# Nanobody swaps against a Mycobacteriaceae secretion protein

The target was a secretion protein from Mycobacteriaceae: MLSEINATRAASGCGPVAPNPQLTASAARHANDMLRSGVQAHTGSDGSSVVQRVTDAGYTSFEDLGEIVFWANGPGGSPAAAVNWWMNSPGHRAVITDCGMTDAGFSAVRSGSMLTVAGDFAKR

Starting nanobody, numbered sequentially along the chain: QLQLVESGGGLVQAGGSLRLSCTASGSTYSMGWFRQGPGKEREFVAVIMVSSGYTYYVDSVKGRFTISRDNAKNTLYLQMNSLKSEDTAVYYCAATKDNGAIRLYWGKGTRVTVSS

A model of the two together, with the target as the first chain:
């Protein structure tokens, strides 16, 4: 997933984002929360924002932050489908291709036919 | 696009109090405060979710700082009590918008100096 994101960023003239384990943990928390709760949103089932989730994961010093999410039920759900859908959405594309972002973390999780994905981007 | 205007910074003695304000030019998903002390990186202070009112604080300010928001005025506040010299920083208002993805926006900052 990260390699596809960085290929897309390069095509837009941006440098790559570095994988960050704290942002990956934040993304995993939220992807699993969406999968368990059945509520696909940026607000966690506990009321948490992306700011709280990245801070709880230990990522506490940043100049910029963004989050993208994806969900699919059925055979069309994949990490590649998520990237394609995001790039055809102006709001999601703007986060992915923000050249100021330096770090990212992603999590894609599945239960049965349901796939949920979260991606957290930051400028350190 | 989204503009954030802070006010209320100044010089205050240790143990004192100060209230910061921030007005947003449009709708927001969450609002919060960050700060950057001398020679330090910008760090998270507090956040409030606009629709639910849920709040979250970094441990170092819990019990001393209170984040709140006036929905009618689209204005964010930070009440800072029991101020310490370590709280000296430029304080930045921050907000997020939800346009399918979350994006973070910043104000220009307001300076707080806590003298000992």
């Amino acid at each position: 997933m990260l390699s596809e994101i960085n290929a897309t960023r390069a095509a837009s003239g941006c440098g790559p984002v570095a994988p960050n384990p704290q942002l990956t943990a934040s993304a995993a928390r939220h992807a699993n929360d969406m999968l368990r709760s059945g509520v696909q949103a940026h607000t966690g089932s506990d009321g948490s924002s992306v700011v709280q989730r990245v801070t709880d994961a230990g990522y506490t010093s940043f100049e910029d932050l963004g989050e993208i999410v994806f969900w699919a039920n059925g055979p069309g759900g994949s990490p590649a489908a998520a990237v394609n859908w995001w790039m055809n959405s102006p709001g999601h594309r703007a986060v992915i291709t923000d050249c100021g972002m330096t770090d990212a973390g992603f999590s894609a999780v599945r239960s049965g036919s349901m796939l949920t994905v979260a991606g957290d981007f930051a400028k350190r | 696009q989204l503009q954030l205007v802070e006010s209320g910074g100044g010089l205050v003695q240790a143990g004192g109090s100060l209230r910061l304000s921030c007005t947003a030019s449009g709708s927001t998903y969450s609002m919060g405060w960050f700060r950057q002390g001398p020679g330090k990186e910008r760090e998270f202070v507090a956040v409030i979710m606009v629709s639910s009112g849920y709040t979250y604080y970094v441990d170092s300010v819990k019990g001393r700082f209170t984040i709140s928001r006036d929905n009618a005025k689209n204005t964010l506040y930070l009440q800072m009590n029991s101020l310490k010299s370590e709280d000296t920083a430029v304080y930045y208002c921050a907000a997020t918008k939800d346009n399918g993805a979350i994006r973070l926006y910043w104000g220009k900052g307001t300076r707080v100096t806590v003298s000992s």

All structures and outcomes here were computed, and none was measured in a lab.

## The CDR3 loop

The first design was G100D+L104F. Binder G100 had hydrogen-bonded through its backbone to target H42 and H92, while binder L104 had rested against target F62, D64 and L65, pairing backbones with L65. With both swaps applied, predicted binding was enhanced, and they were carried forward. D100 kept the backbone bonds, F104 now met target V51, and binder E41 and R42 moved from target S61 to E63. The aromatic ring may have suited the hydrophobic surface at V51, though neither swap was tested alone.

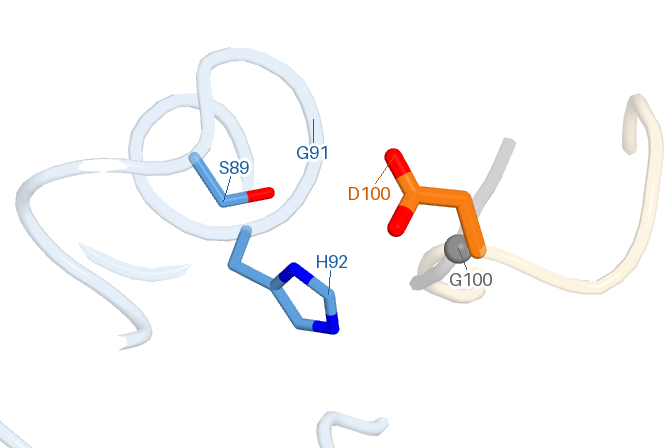
G100D beside target S89, G91 and H92, with the old side chain gray, the new one orange and target residues blue. Only one of the repeated predictions is pictured each time, with dashes for its possible hydrogen bonds; only those that persist from model to model count as bonds in the text.

Next came R103H, at an arginine that had only grazed target L65, A94 and V95. Put simply, the model had this binder sticking far less tightly than the best design so far. No reliable bound structure emerged. Losing a long, positive side chain near an acidic target surface may have mattered, but those faint contacts did not explain so large a drop.

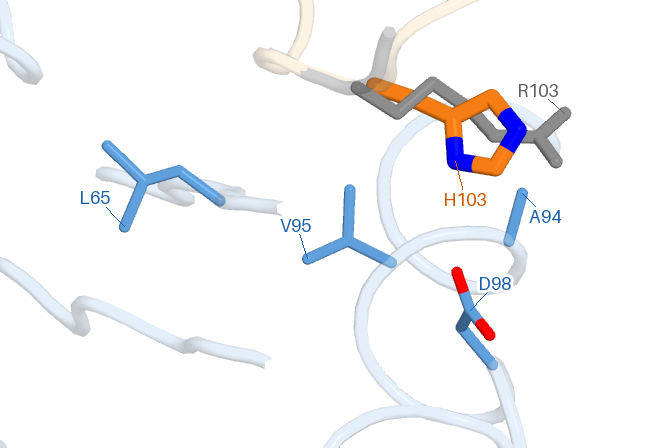
R103H with target L65, A94, V95 and D98.

D100E lengthened the acidic residue whose backbone bonded to target H42 and H92. This variant was predicted to bind more tightly than the best design so far, and it was kept. Those bonds persisted, and binder N99 gained a hydrogen bond to the backbone of target H42. The extra methylene perhaps let the loop settle more comfortably.

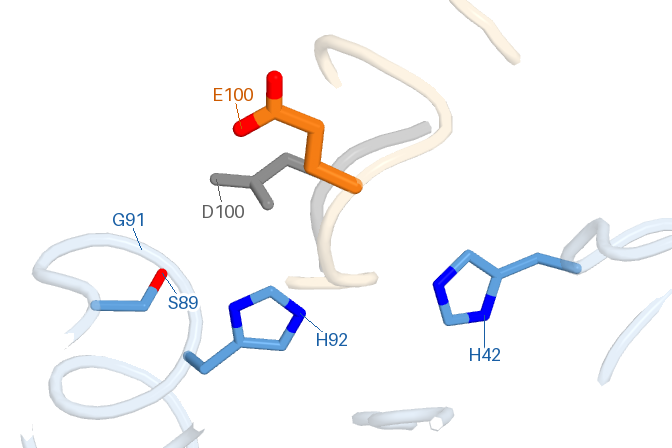
D100E with target H42, S89, G91 and H92.

I102V shortened a residue that had sat against target H42 and E67 and paired backbones with E67. With I102V applied, modelled binding was greatly reduced. Valine kept the pairing and the H42 contact but lost the packing against E67, and binder N99 lost its hydrogen bonds to target H42. Isoleucine's extra carbon probably filled space that helped seat the loop.

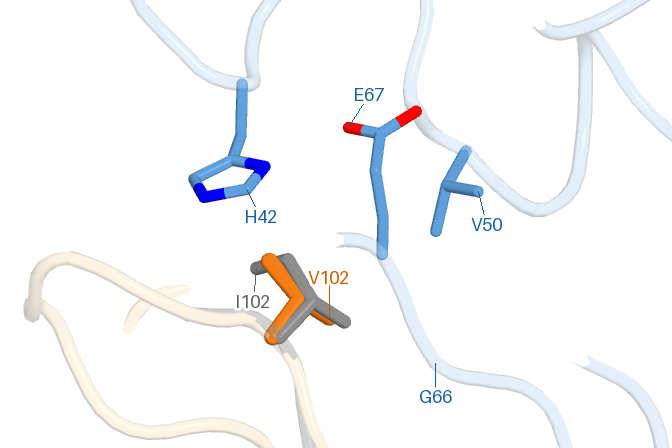
I102V with target H42, V50, G66 and E67.

## The target's helices

Y56G+F104I replaced two aromatics: binder Y56 had leaned on target Q52 and T55, and F104 on target V51 and L65. In short, this binder was expected to stick much less tightly. The model could not place it with confidence. Both swaps removed broad surfaces facing the same helix, a plausible cause that could not be divided between them.

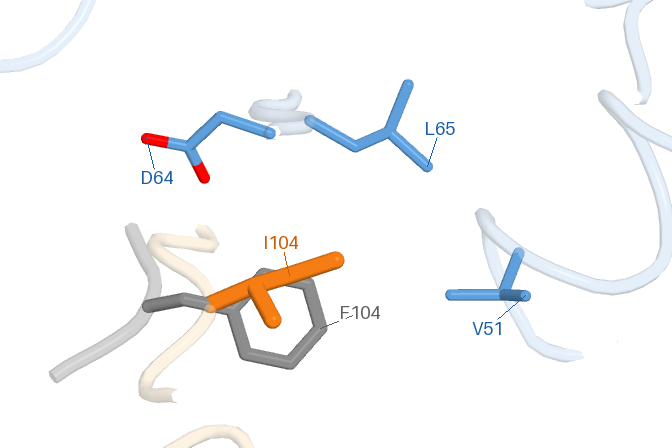
F104I with target V51, D64 and L65.

Y56Q+A101N changed the tyrosine on target Q52 and T55 along with the alanine touching target H92. The variant's computed binding fell far below that of the best design so far. Its position on the target was uncertain. Glutamine may have been a poor substitute for a flat ring, or asparagine may have crowded H92.

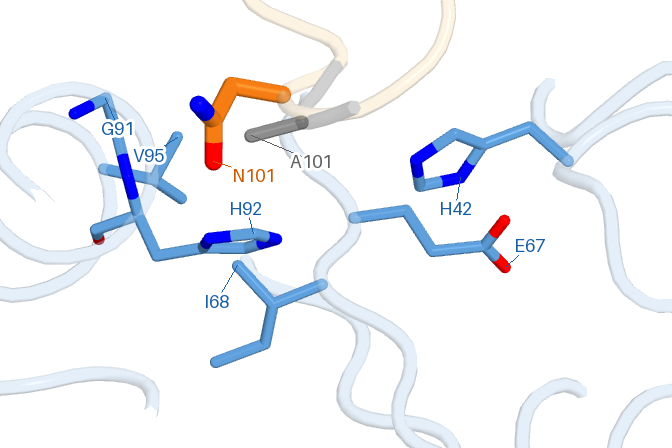
A101N with target H42, E67, I68, G91, H92 and V95.

## The target loop from A41 to S49

In M49S+N99L, the methionine had touched target S49, and the asparagine had touched target A41 and hydrogen-bonded to H42 through both backbone and side chain. With these swaps applied, predicted binding dropped sharply. The new serine found no lasting partner, L99 only brushed target H42, and binder Y29 lost its bond to the target T43 backbone. Serine's short reach and leucine's lack of a polar group could both have contributed.

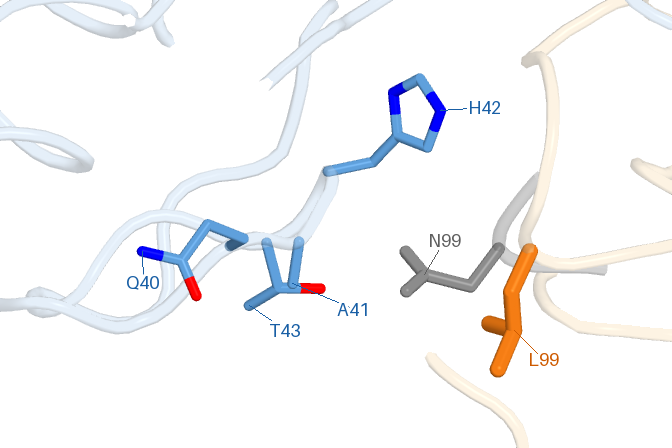
N99L with target Q40, A41, H42 and T43.

Y29H altered a tyrosine that had lain against target H42 and hydrogen-bonded to the backbone and side chain of T43. Simply put, it made the binder stick less tightly in the model. H29 retained only the bond to the T43 side chain. Binder M49 picked up a contact with target T43, but binder N99 lost its bonds to H42. The smaller ring apparently could not span this loop as tyrosine had.

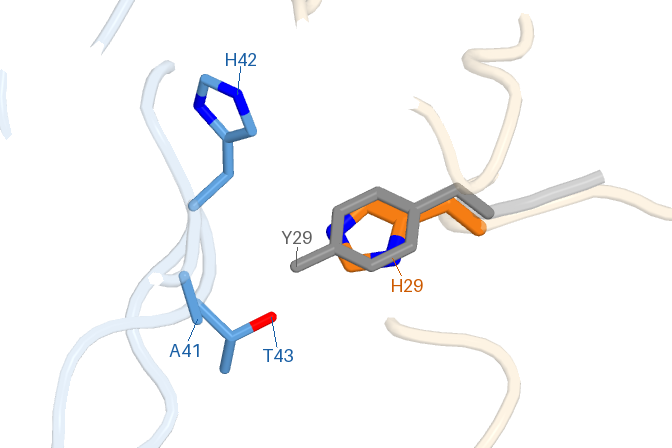
Y29H with target A41, H42 and T43.

M49T+I102M exchanged the methionine on target S49 and the isoleucine on target H42 and E67. This variant was predicted to bind far more weakly than the best design so far. There was no dependable complex to inspect. Threonine may have been too short, or flexible methionine may have fitted poorly where a branched side chain had sat.

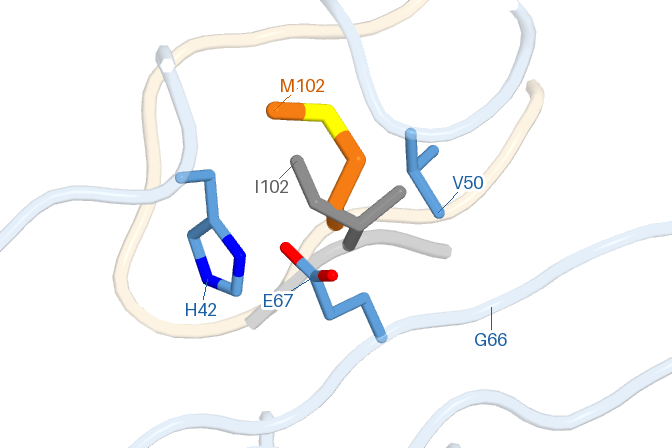
I102M with target H42, V50, G66 and E67.

## The binder's aromatic side chains

Y56E put an acid in place of the ring lying on target Q52 and T55. With Y56E applied, computed binding was much reduced. E56 merely skimmed target Q52. Binder Y29 lost its bond to the target T43 backbone and binder F44 left target F62, although binder E41 and W106 gained contacts with target S61 and D64, respectively. As a lone swap, it showed that position 56 mattered, probably through ring packing. A negative charge near target D56 may have added to the cost.

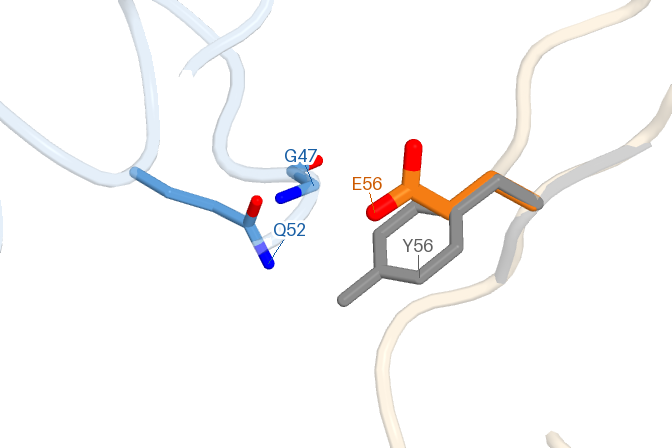
Y56E with target G47 and Q52, the old binder overlaid on the new pose.

Y56T+F104L replaced that same tyrosine and restored the original leucine where phenylalanine had touched target V51 and L65. In plain terms, the pair was predicted to loosen the binder's grip severely. No trustworthy arrangement was found. Leucine had been compatible with binding in the starting model, so the missing tyrosine seemed the likelier cause, though this design did not isolate it.

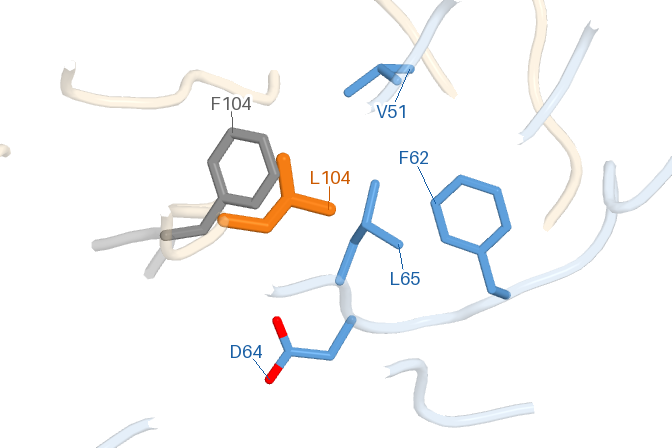
F104L with target V51, F62, D64 and L65.

Y29F+I102N removed the hydroxyl from the tyrosine bonded to target T43 and made the residue against target H42 and E67 polar. The variant was expected to bind much less tightly than the best design so far. Its docking remained unresolved. Phenylalanine could not make tyrosine's side-chain hydrogen bonds, and asparagine offered little hydrophobic surface, so either could have been responsible.

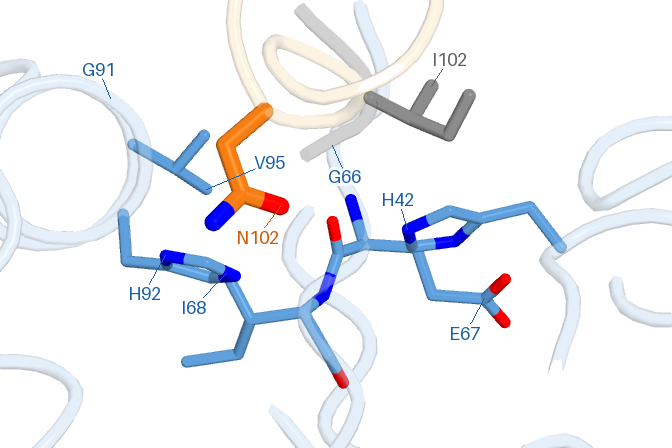
I102N overlaid on the earlier design's pose, with target residues including H42, G66, E67 and H92.

## CDR2 and CDR3 across the target face

In Y54M+R103K, the tyrosine had rested on target G47, and the arginine had made only glancing contact with target A94, V95 and D98. With both applied, predicted binding was greatly enhanced, and this became the best design so far. M54 kept the G47 contact, while K103 formed a salt bridge with target D98. Binder F34 also reached target E63, and binder I102 reached target G66. Lysine may have positioned its charge better, but the gain could not be assigned to either swap alone.

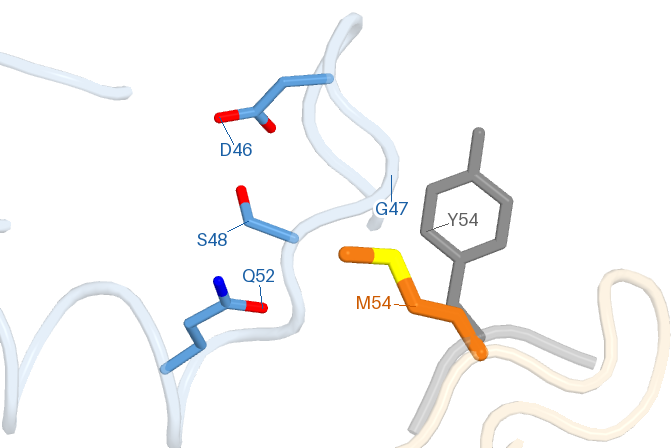
Y54M with target D46, G47, S48 and Q52.

N99S shortened the asparagine that touched target A41 and hydrogen-bonded to H42. Put simply, the modelled binder stuck far less tightly. Serine preserved the bond made by its own backbone but lost the A41 contact and the side-chain bond to the H42 backbone. Polarity alone seemed insufficient without the amide's reach.

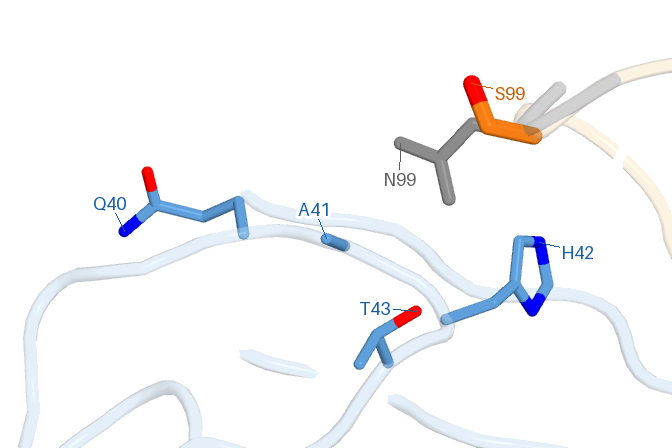
N99S with target Q40, A41, H42 and T43.

Y29R+I102L changed the tyrosine on target H42 and T43 and the isoleucine on target H42, G66 and E67. Predicted binding for this variant was far weaker than for the best design so far. The model settled on no convincing placement. Arginine lacked tyrosine's rigid shape and leucine branched at a different carbon, either of which might have spoiled the fit around H42.

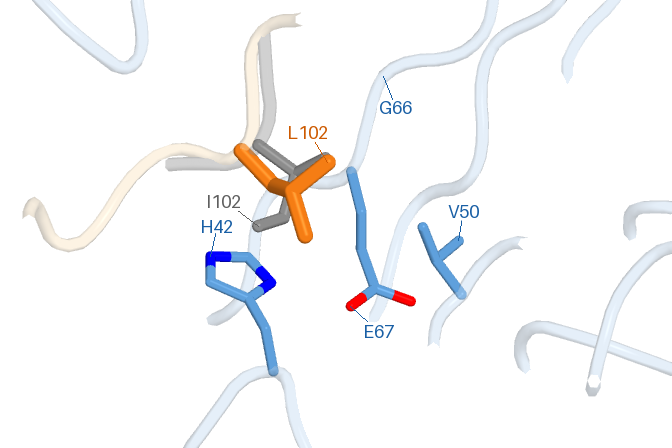
I102L with target H42, V50, G66 and E67.

Y56N+E100Q introduced two amides. Binder Y56 had covered target V51, Q52 and T55, while E100 had touched target H92 and bonded through its backbone to H42 and H92. With these swaps applied, expected binding fell steeply. The bound geometry was too uncertain to read. The result matched earlier replacements of Y56, leaving the effect of neutralizing E100 unknown.

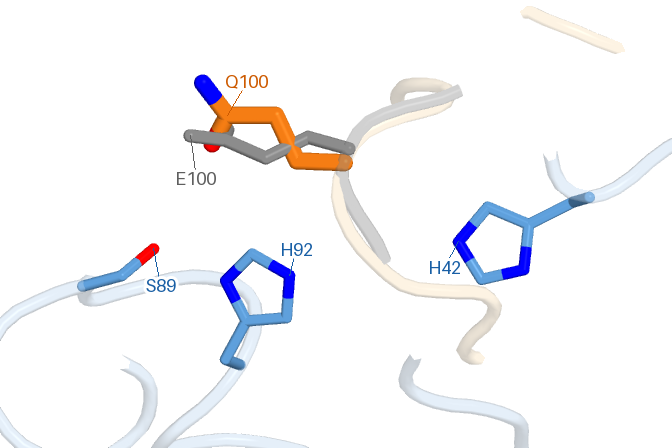
E100Q with target H42, S89 and H92.

F104R placed a charge where the ring had nestled against target V51 and L65. In short, it was predicted to make the binder stick much less tightly. R104 hydrogen-bonded to the target L65 backbone, but the packing disappeared and the binder shifted. Binder N99 also lost target A41 and its bond to the H42 backbone. A polar bond apparently could not make up for uncovering a hydrophobic patch.

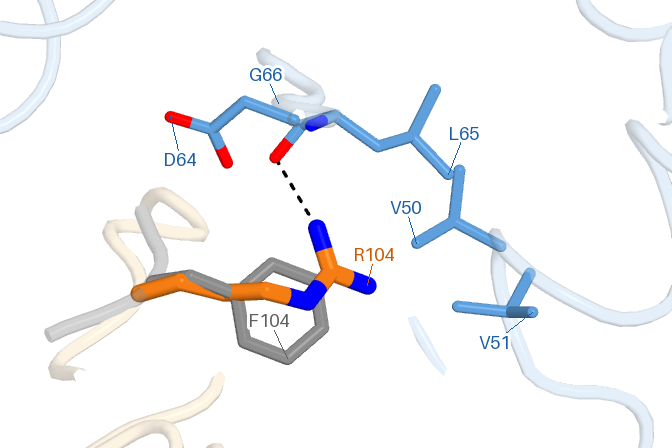
F104R with target V50, V51, D64, L65 and G66.

M54Y+Y56A restored tyrosine where methionine had touched target G47 and trimmed away the ring on target V51, Q52 and T55. This variant was computed to bind far less tightly than the best design so far. Neither new residue held a consistent contact, and binder Y29 let go of target H42 and T43, despite new contacts from binder F34, E41 and W106. Since earlier designs had accommodated Y54, losing Y56 was the more plausible cause.

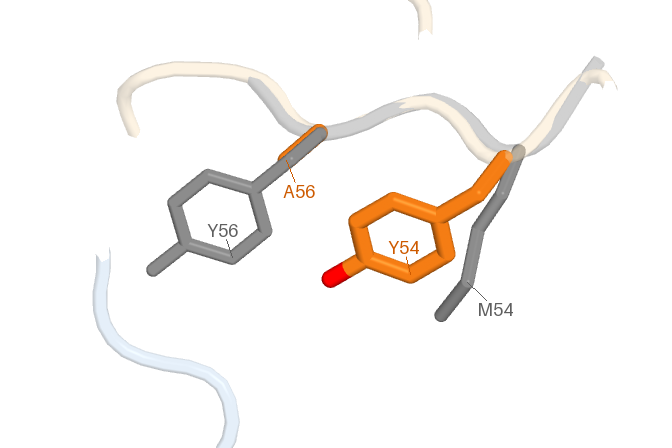
M54Y+Y56A, with the old binder overlaid on the new pose and no target residue close enough to draw.

## The interface as a whole

The best design overall carried Y54M+G100E+R103K+L104F relative to the start. It was predicted to bind far more tightly than the starting nanobody, with a confidently modelled interface.

Final sequence: QLQLVESGGGLVQAGGSLRLSCTASGSTYSMGWFRQGPGKEREFVAVIMVSSGMTYYVDSVKGRFTISRDNAKNTLYLQMNSLKSEDTAVYYCAATKDNEAIKFYWGKGTRVTVSS

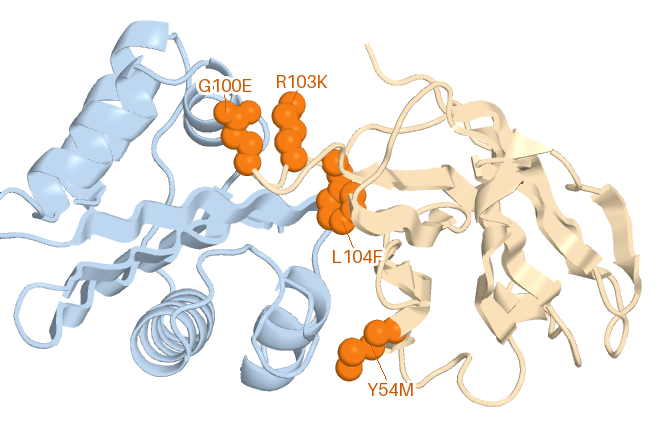
The whole final complex, with the target pale blue, the binder pale orange and side chains that differ from the start as orange spheres.

The predictions favored a binder that surrounded target H42 with closely fitted residues: tyrosine at 29 to bond with target T43, asparagine at 99 to reach the H42 backbone, and isoleucine at 102 to fill the space beside target G66 and E67. Glutamate was preferred over aspartate at binder position 100, next to a small A101 against target H92.

On the target helix from V51 to T55, they favored the binder's aromatic Y56 and F104, with F104 also covering target L65. Binder K103, paired with target D98, and binder M54, on target G47, were favored as a combination.

The clearest things to avoid were shorter side chains at binder positions 29, 99 and 102, a charge in place of the ring at 56 or 104, and histidine at 103. Every design lacking Y56 fared far worse in the predictions. Keeping binder M49 and A101 also looked prudent, although they were only ever changed alongside other residues.